Notes on a nanobody against a LysR substrate binding domain

The most distinctive residue of this site is an arginine on a loop of the target, a long, positively charged side chain between a serine and a glycine. Close by, a strand offers mostly greasy side chains, and a helix presents a second arginine beside a tyrosine. A binder here has to satisfy charge at the edges and a nonpolar strand in between.

The target was the LysR substrate binding domain from Eubacteriales, a kind of domain that senses small molecules in bacterial transcription regulators. The binder was a nanobody. Every structure and every effect on binding described here was computed by a structure prediction model; none was measured at the bench. Residues are numbered sequentially along each chain shown, not by an antibody scheme.

Target sequence: MLGEDSLALGFVCGDYEGAVNKVLVKQDKAYIVSKYTIDIDKLLQMQRIDYKSNYKSIEILNKCRNERYKENQHKGMFSGYIDFAWKLIDKGLGYTTCFLADEFKNKYNLELYSLLDSRGKNITRNTWFIYSKTKKFNKIEEEFIKFIQDKMISI
Starting nanobody: QVQLQESGGGLVQAGGSLRLSCAASGSILSLYFMGWYRQAPGKQRELVAAIYSGGDTDYANSVKGRFTISRDNAANTVYLQMNSLKPEDTAVYYCNVKKNVIRVGSSGYWGQGTQVTVSS

In silico complex, binder last:
């Protein structure tokens, strides 16, 4: 849990408002995933498969759908965890929208469609390591911060 | 799926003007990129001009100040106004558009091309 008054360091998904330094540690890109080639203009006519996700991911993906399709959708069929959603998609039962890491392996040879902003850049979900700009850290915390910084620089 | 119909090419004298049109089969509001490429014989295809959904434009250095890209959202059409044409502008011109939801690995949708020939 990250609070403004007491939190010294941690990992957060999405934007964090506070007096903190940030190191980008992970960037996932948004995709629509389906078994078959789909007509993106008619996406609202297809069964959406939803899965358990965090609040920030849901917010980003809902915004993307609303902007592109001009309507709030009814909830999709809830599959529980994303692993089951993959199986349903592989059977041709619908599509989903999700964030995928660059390391994602497309084992089912599914169709992927990138979600892009107005400049052609991927819509992303970022994970940041944050630490207070003002708080004094003990030696272990300082070494952990340095470790994260060094690891991200080598990327 | 987007189908593109190009028009406006032809033969023109150096110093002349042409206006290319690229009519899309559906709304262009979902397109983040609308552009013109050209390919002269023996050369690689090159970007000539692009307009993005936010209104920003890009031009190749060789055409800056002479060519203008624009769009008409109501007509679902992208235009390339080509002024002060030079023989080196002779090429097949291709319309290319890309949706802000695009299949991974896709270069978007392409027209069949329209020939522009500039005589000296």
């Amino acid at each position: 849990m990250l609070g403004e008054d007491s939190l010294a360091l941690g990992f957060v998904c999405g934007d964090y408002e506070g007096a903190v330094n940030k190191v980008l540690v992970k960037q996932d890109k948004a995709y629509i995933v389906s078994k078959y080639t789909i007509d993106i203009d008619k996406l609202l006519q297809m069964q959406r498969i939803d899965y358990k996700s965090n609040y920030k991911s849901i917010e980003i993906l809902n915004k993307c759908r609303n902007e592109r399709y001009k309507e709030n959708q009814h909830k999709g069929m809830f599959s529980g965890y994303i692993d089951f959603a993959w199986k349903l998609i592989d059977k041709g039962l619908g599509y989903t929208t999700c964030f995928l890491a660059d390391e994602f392996k497309n084992k089912y040879n599914l169709e992927l469609y990138s979600l892009l902003d107005s400049r052609g850049k991927n819509i992303t979900r970022n994970t940041w390591f944050i630490y207070s700009k003002t708080k004094k850290f003990n030696k272990i915390e300082e070494e952990f911060i340095k470790f994260i910084q060094d690891k991200m620089i080598s990327i | 799926q987007v189908q593109l119909q190009e028009s406006g090419g032809g033969l023109v004298q150096a110093g002349g003007s042409l206006r290319l049109s690229c009519a899309a089969s559906g709304s262009i509001l979902s397109l983040y990129f609308m552009g013109w490429y050209r390919q002269a014989p023996g050369k690689q295809r090159e970007l000539v001009a692009a307009i993005y959904s936010g209104g920003d434009t890009d031009y190749a250095n060789s055409v800056k100040g002479r060519f203008t890209i624009s769009r008409d959202n109501a007509a679902n059409t992208v235009y390339l106004q080509m002024n002060s044409l030079k023989p080196e502008d002779t090429a097949v011109y291709y319309c290319n558009v890309k949706k802000n939801v695009i299949r991974v690995g896709s270069s978007g949708y392409w027209g069949q091309g329209t020939q522009v020939t500039v005589s000296s």

In the starting design, the third binder loop ran along the target strand. Asn100, Ile102 and Val104 formed backbone hydrogen bonds with target Leu116, Ser114 and Leu112, while Val101 sat against target Ile40 and Leu115. Lys99 paired with target Asp41, and Arg103 with target Glu111. From the other loops, Tyr32 covered target Leu116, Ser118, Arg119 and Gly120, and Asp56 formed a salt bridge with target Arg119. This was the first incumbent.

The first design combined Tyr32Lys, Phe33Asn and Asp56Asn, and the set was computed to be neutral, so the incumbent stayed. Tyr32 had lain across the arginine loop; Lys32 held no lasting contact there, perhaps because its positive charge is poorly matched to target Arg119. Asn33 made only light contact with the loop, and Asn56 touched Arg119 without a salt bridge. Binder Tyr52 reached target Gly120 and the backbone of Gly54 bonded with that of target Ser118, which may have offset the losses.

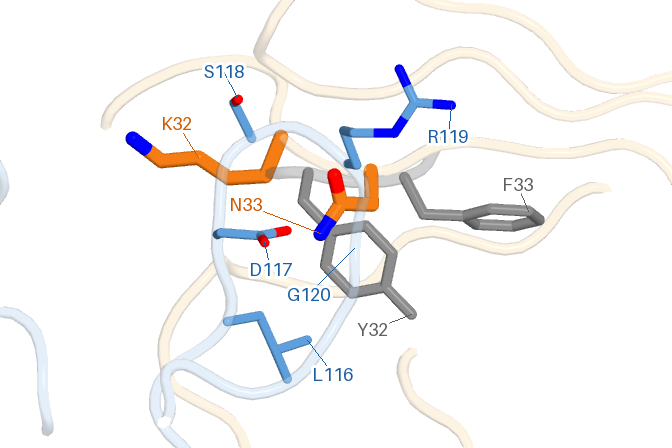
Close-up of Tyr32Lys and Phe33Asn near target Leu116, Asp117, Ser118, Arg119 and Gly120, with the old side chains gray, the new ones orange and the target's residues blue. Each close-up shows one of several predicted models, with close polar atoms joined by dashes; the text goes by what most predictions agree on, which may be fewer bonds.

Ile102Leu came next, in the middle of the third loop, and was computed to be unfavorable. The incumbent kept Ile102. Both side chains rested against target Leu116, and both residues kept the backbone hydrogen bond with target Ser114. The two are equal in size and differ only in where they branch, and the listed contacts do not explain the result.

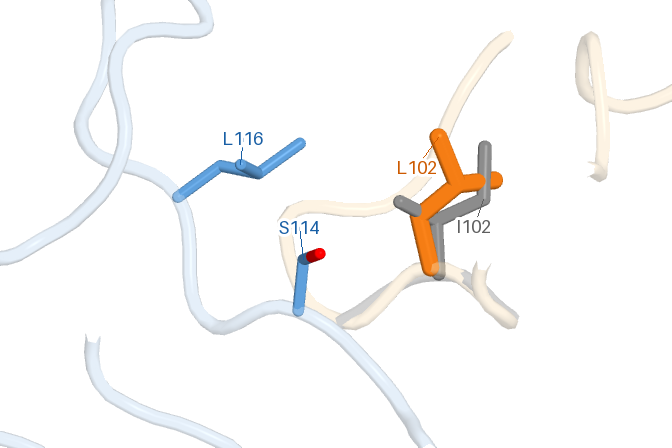
Close-up of Ile102Leu with target Ser114 and Leu116.

Tyr32Val was tried alone on the first loop. It was computed to be favorable and became the new incumbent. Tyr32 had touched target Leu116, Ser118, Arg119 and Gly120; Val32 kept only Leu116 and Ser118, while binder Val101 gained contact with target Tyr113. A smaller, nonpolar side chain may suit the leucine well enough to make up for the lost reach, though the contact list alone would not have foretold a gain.

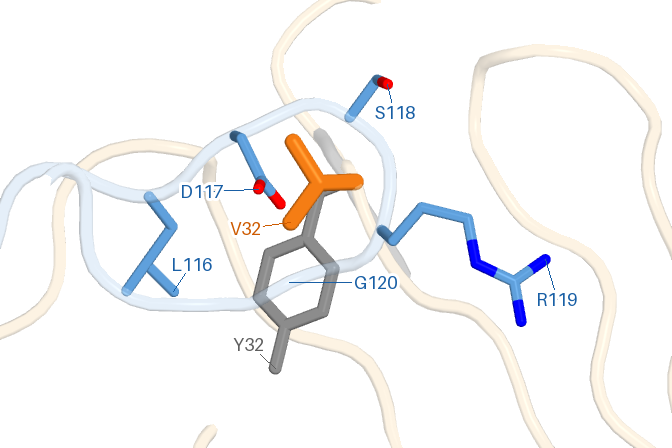
Close-up of Tyr32Val with target Leu116, Asp117, Ser118, Arg119 and Gly120.

With Val32 in place, Asn100Ser was computed to be neutral, and the incumbent was unchanged. Asn100 lay against target Arg68, with backbone hydrogen bonds to that arginine and to target Leu116. Ser100 gave up the packing but still hydrogen-bonded to Arg68 and kept the bond with Leu116. Binder Ser27 also gained a hydrogen bond to target Asp41. Serine is smaller but still polar, which probably helped it stay compatible with this spot.

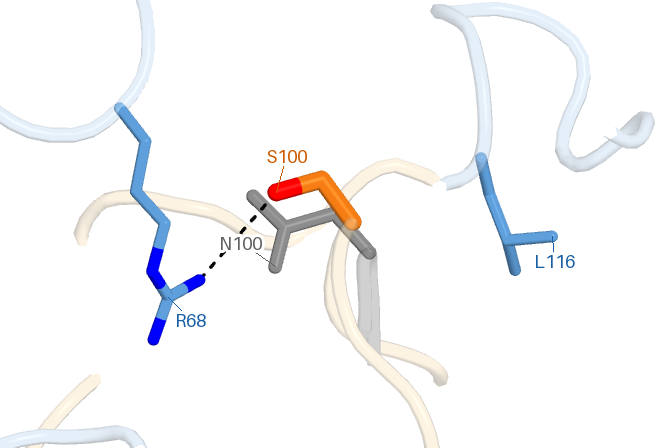
Close-up of Asn100Ser with target Arg68 and Leu116.

The next design carried Asn100Phe, Ile102Phe and Arg103Lys together, and the combination was computed to be unfavorable. It was set aside. Phe100 covered target Arg68 and Asp117 but lost the backbone hydrogen bond to Arg68. Phe102 spread from target Leu116 onto Ser114, and Lys103 preserved both the salt bridge with target Glu111 and the contact with Tyr113. Tyr52 also touched target Gly120. A bulky aromatic ring beside charged residues may be a poor trade for a hydrogen bond, but the design cannot show which mutation did the harm.

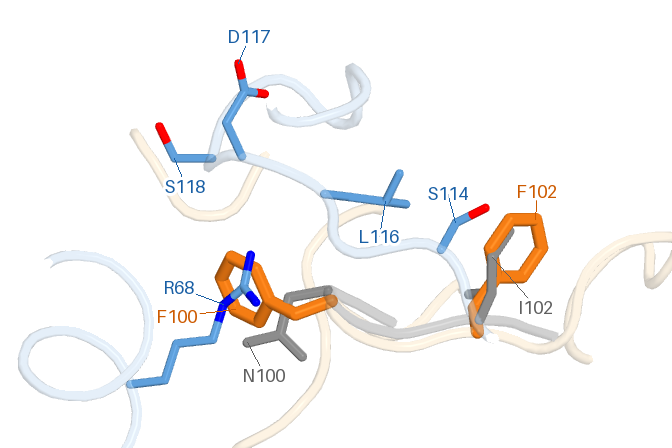
Close-up of Asn100Phe and Ile102Phe with target Arg68, Ser114, Leu116, Asp117 and Ser118.

Asn100Val, a single mutation at the same place, was computed to be unfavorable, so Asn100 remained. Val100 still rested on target Arg68 and kept the backbone bond with Leu116, but the backbone hydrogen bond to Arg68 was gone, and binder Val32 lost its contact with target Ser118. The likely reason is that a nonpolar side chain is a weak partner for a charged arginine once that hydrogen bond is missing.

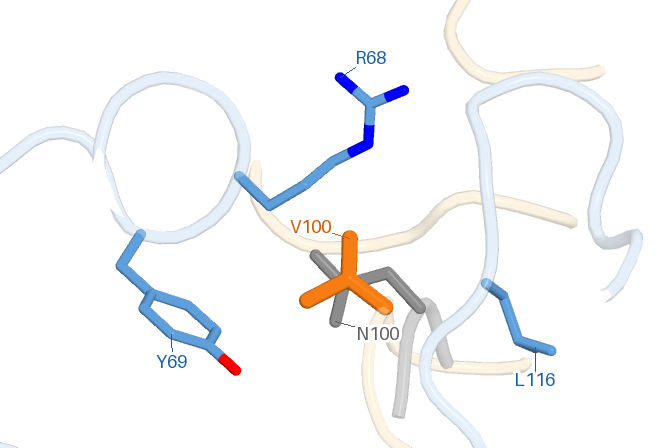
Close-up of Asn100Val with target Arg68, Tyr69 and Leu116.

At the far end of the third loop, Val104Pro was computed to be strongly unfavorable, and the incumbent kept its valine. Val104 sat against target Tyr31 and Leu112 and shared a backbone hydrogen bond with Leu112. Pro104 touched the same two side chains but lost that bond; binder Arg103 gained a hydrogen bond to target Thr37, evidently without rescuing the design. Proline's ring ties up its own backbone, which probably makes it a poor choice where the backbone has to pair with a strand.

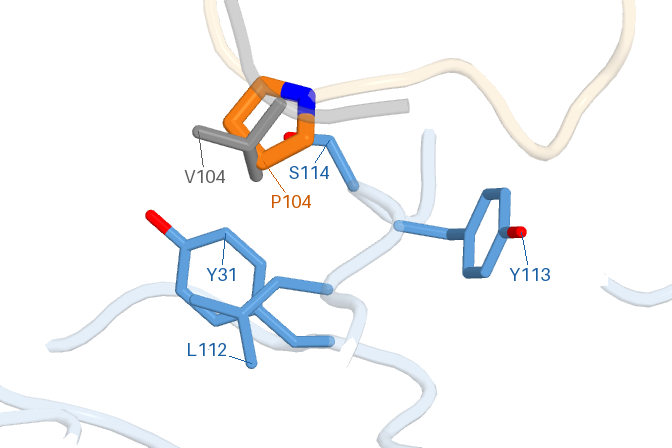
Close-up of Val104Pro with target Tyr31, Leu112, Tyr113 and Ser114.

Asn100Leu returned to the residue facing target Arg68. It was computed to be strongly unfavorable and was not carried forward. Like Val100, Leu100 stayed against Arg68 and held the backbone bond with target Leu116, yet lost the backbone hydrogen bond to Arg68. The same mismatch between a greasy side chain and a charged one is a reasonable inference, although the contacts do not show why leucine fared so much worse than valine.

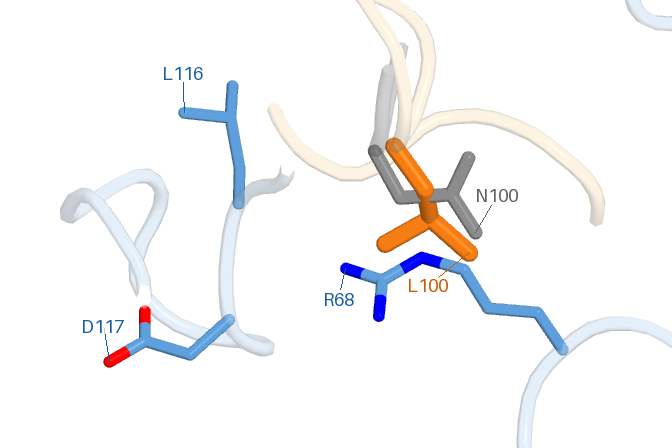
Close-up of Asn100Leu with target Arg68, Leu116 and Asp117.

On the second loop, Asp58Asn was computed to be favorable, and Asn58 joined Val32 in a new incumbent. Asp58 had formed a salt bridge with target Arg119, whereas Asn58, similar in size but uncharged, made no steady contact. In exchange, Tyr52 settled on target Gly120, and the backbone of Gly54 hydrogen-bonded with that of target Ser118. These new contacts may outweigh the lost charge pair. The same two had appeared in the very first design, where the overall result was neutral, so they do not guarantee a gain.

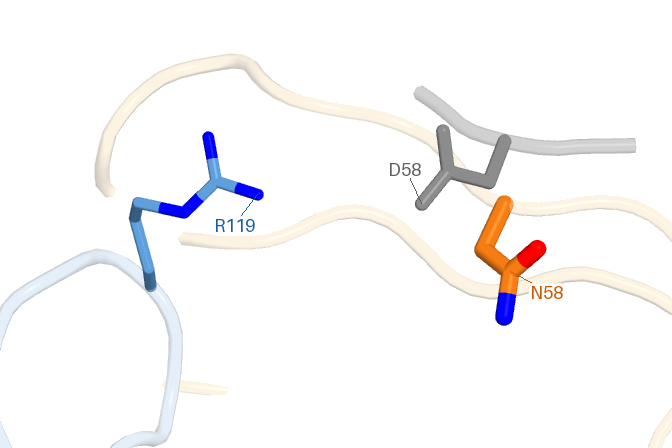
Close-up of Asp58Asn with target Arg119.

Val32Ile enlarged the first-loop side chain slightly, and by itself it was computed to be unfavorable. Val32 stayed in the incumbent. The valine had touched target Leu116 and Ser118; Ile32 kept the leucine and lost the serine. That missing contact may have contributed, but the change is small and the evidence thin.

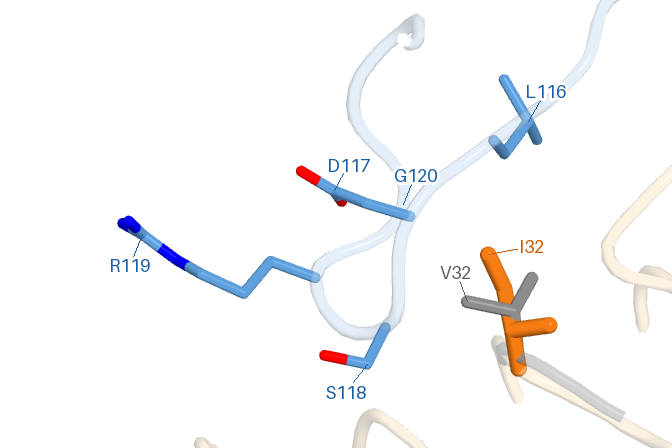
Close-up of Val32Ile with target Leu116, Asp117, Ser118, Arg119 and Gly120.

Leu29Gln, also on the first loop, was computed to be neutral, and the incumbent did not change. Leu29 had leaned on target Asp41, and Gln29 made no lasting contact. A nonpolar side chain probably gains little from an acidic one, so there was not much to lose.

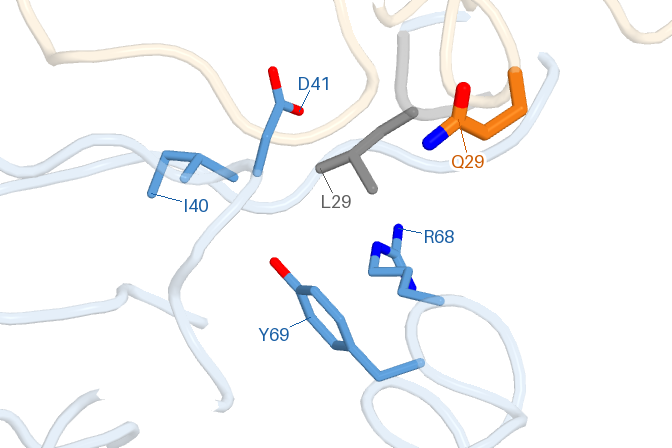
Close-up of Leu29Gln with target Ile40, Asp41, Arg68 and Tyr69.

Lys99Arg exchanged one positive side chain for another at the start of the third loop. The swap was computed to be neutral, leaving Lys99 in the incumbent. Both residues formed the salt bridge with target Asp41, as expected from their shared charge.

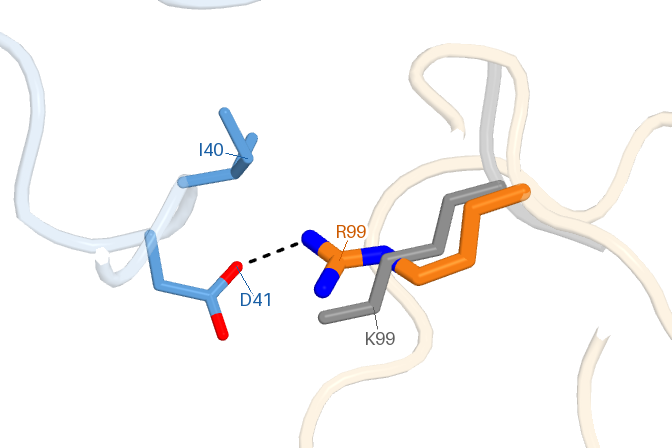
Close-up of Lys99Arg with target Ile40 and Asp41.

Val104Phe was computed to be strongly unfavorable, and the valine was retained once more. Val104 had its place against target Tyr31 and Leu112, plus the backbone bond with Leu112. For Phe104 the model gave no placement it could trust, so the new contacts cannot be read. Phenylalanine is much larger than valine, and excess bulk is the plausible problem.

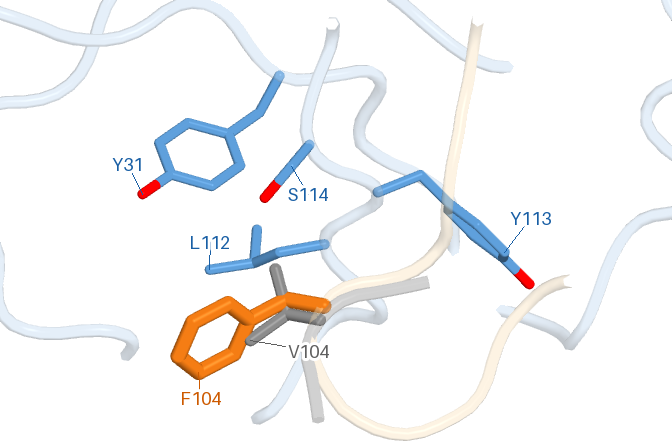
Close-up of Val104Phe with target Tyr31, Leu112, Tyr113 and Ser114.

The next design joined Val32Ile, Phe33Tyr and Ile102Leu. Together they were computed to be favorable, and all three entered the new incumbent. Ile32 touched target Leu116 but not Ser118, neither Phe33 nor Tyr33 held a steady contact, and Leu102 matched the contacts of Ile102. The visible gain was at binder Ile28, which rested on target Asp41 and Tyr69 and formed a backbone hydrogen bond to Asp41. Val32Ile and Ile102Leu had each been computed as unfavorable alone, the latter in the starting design, and Phe33Tyr had not been tested alone. The benefit therefore belongs to the combination, and no single mutation can claim it.

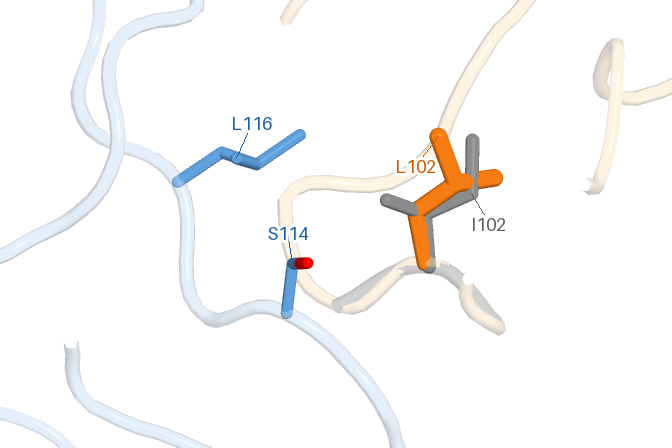
Close-up of Ile102Leu with target Ser114 and Leu116.

Val104Thr was computed to be strongly unfavorable, and Val104 stayed. The valine's contacts with target Tyr31 and Leu112 could not be compared with the threonine's, because again the model offered no reliable placement. Threonine is close to valine in size but carries a polar hydroxyl, which probably sits badly against a nonpolar neighbor such as Leu112.

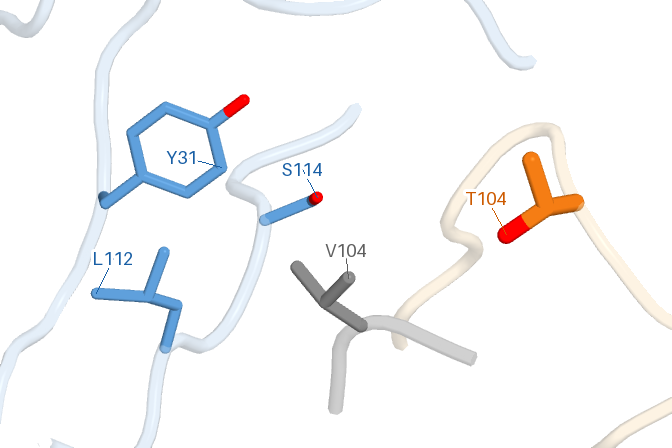
Close-up of Val104Thr, laid onto the earlier design's pose, with target Tyr31, Leu112 and Ser114.

Lys99Ala removed the charge at the start of the third loop and was computed to be neutral, so the incumbent held. Lys99 had paired with target Asp41; Ala99 only grazed target Leu116, while binder Ile32 regained contact with target Ser118. That small recovery may have helped cover the loss, and the salt bridge appears to be dispensable in the model.

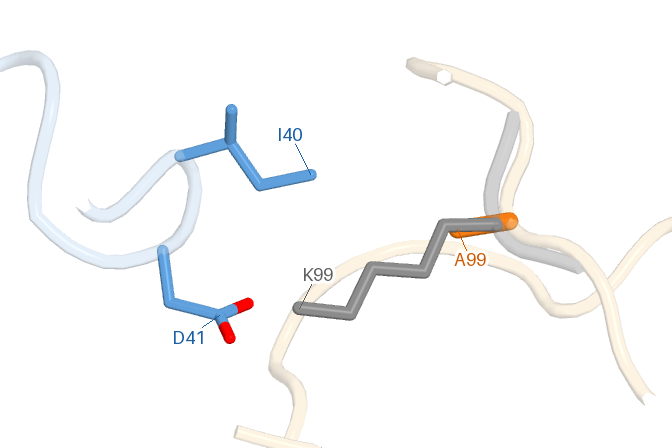
Close-up of Lys99Ala with target Ile40 and Asp41.

The overall best was thus the incumbent that carried Ile32, Tyr33, Asn58 and Leu102. Relative to the starting nanobody it was computed to be strongly favorable, with a confidently predicted interface.

Best nanobody: QVQLQESGGGLVQAGGSLRLSCAASGSILSLIYMGWYRQAPGKQRELVAAIYSGGDTNYANSVKGRFTISRDNAANTVYLQMNSLKPEDTAVYYCNVKKNVLRVGSSGYWGQGTQVTVSS

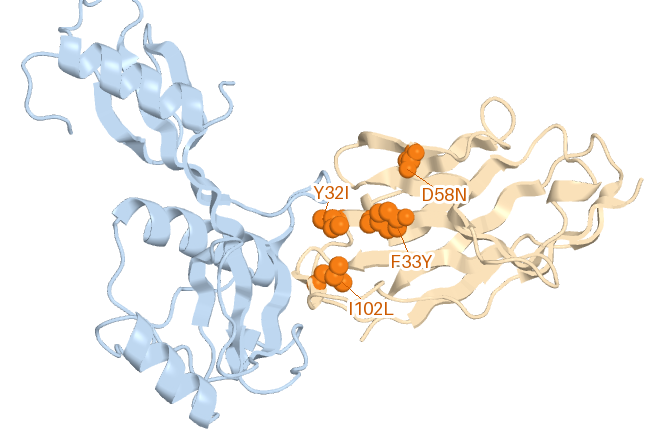
The whole complex, with the target pale blue, the binder pale orange and the side chains that differ from the start shown as orange spheres.

What this target wants, as far as the predictions go, is a third loop that pairs with its strand through the backbone. Position 104 was the least forgiving: the predictions favor valine, small and nonpolar, over proline, phenylalanine or threonine. Position 100, facing target Arg68, favors a polar residue; asparagine and serine ranked alike, while valine and leucine ranked lower, as did phenylalanine in a mixed design. Position 102 accepts a nonpolar side chain against target Leu116, but whether isoleucine or leucine is better seems to depend on the rest of the design.

At position 32, a modest aliphatic side chain is favored over the original tyrosine, with valine ahead when tested alone and isoleucine succeeding only in company. Around target Arg119, an acidic residue at position 58 is not needed, and asparagine is favored there. Position 99 tolerates lysine, arginine or alanine, and position 29 tolerates glutamine, so neither salt bridge nor packing at that edge looks decisive. The main things to avoid are greasy side chains facing Arg68 and any disturbance of Val104.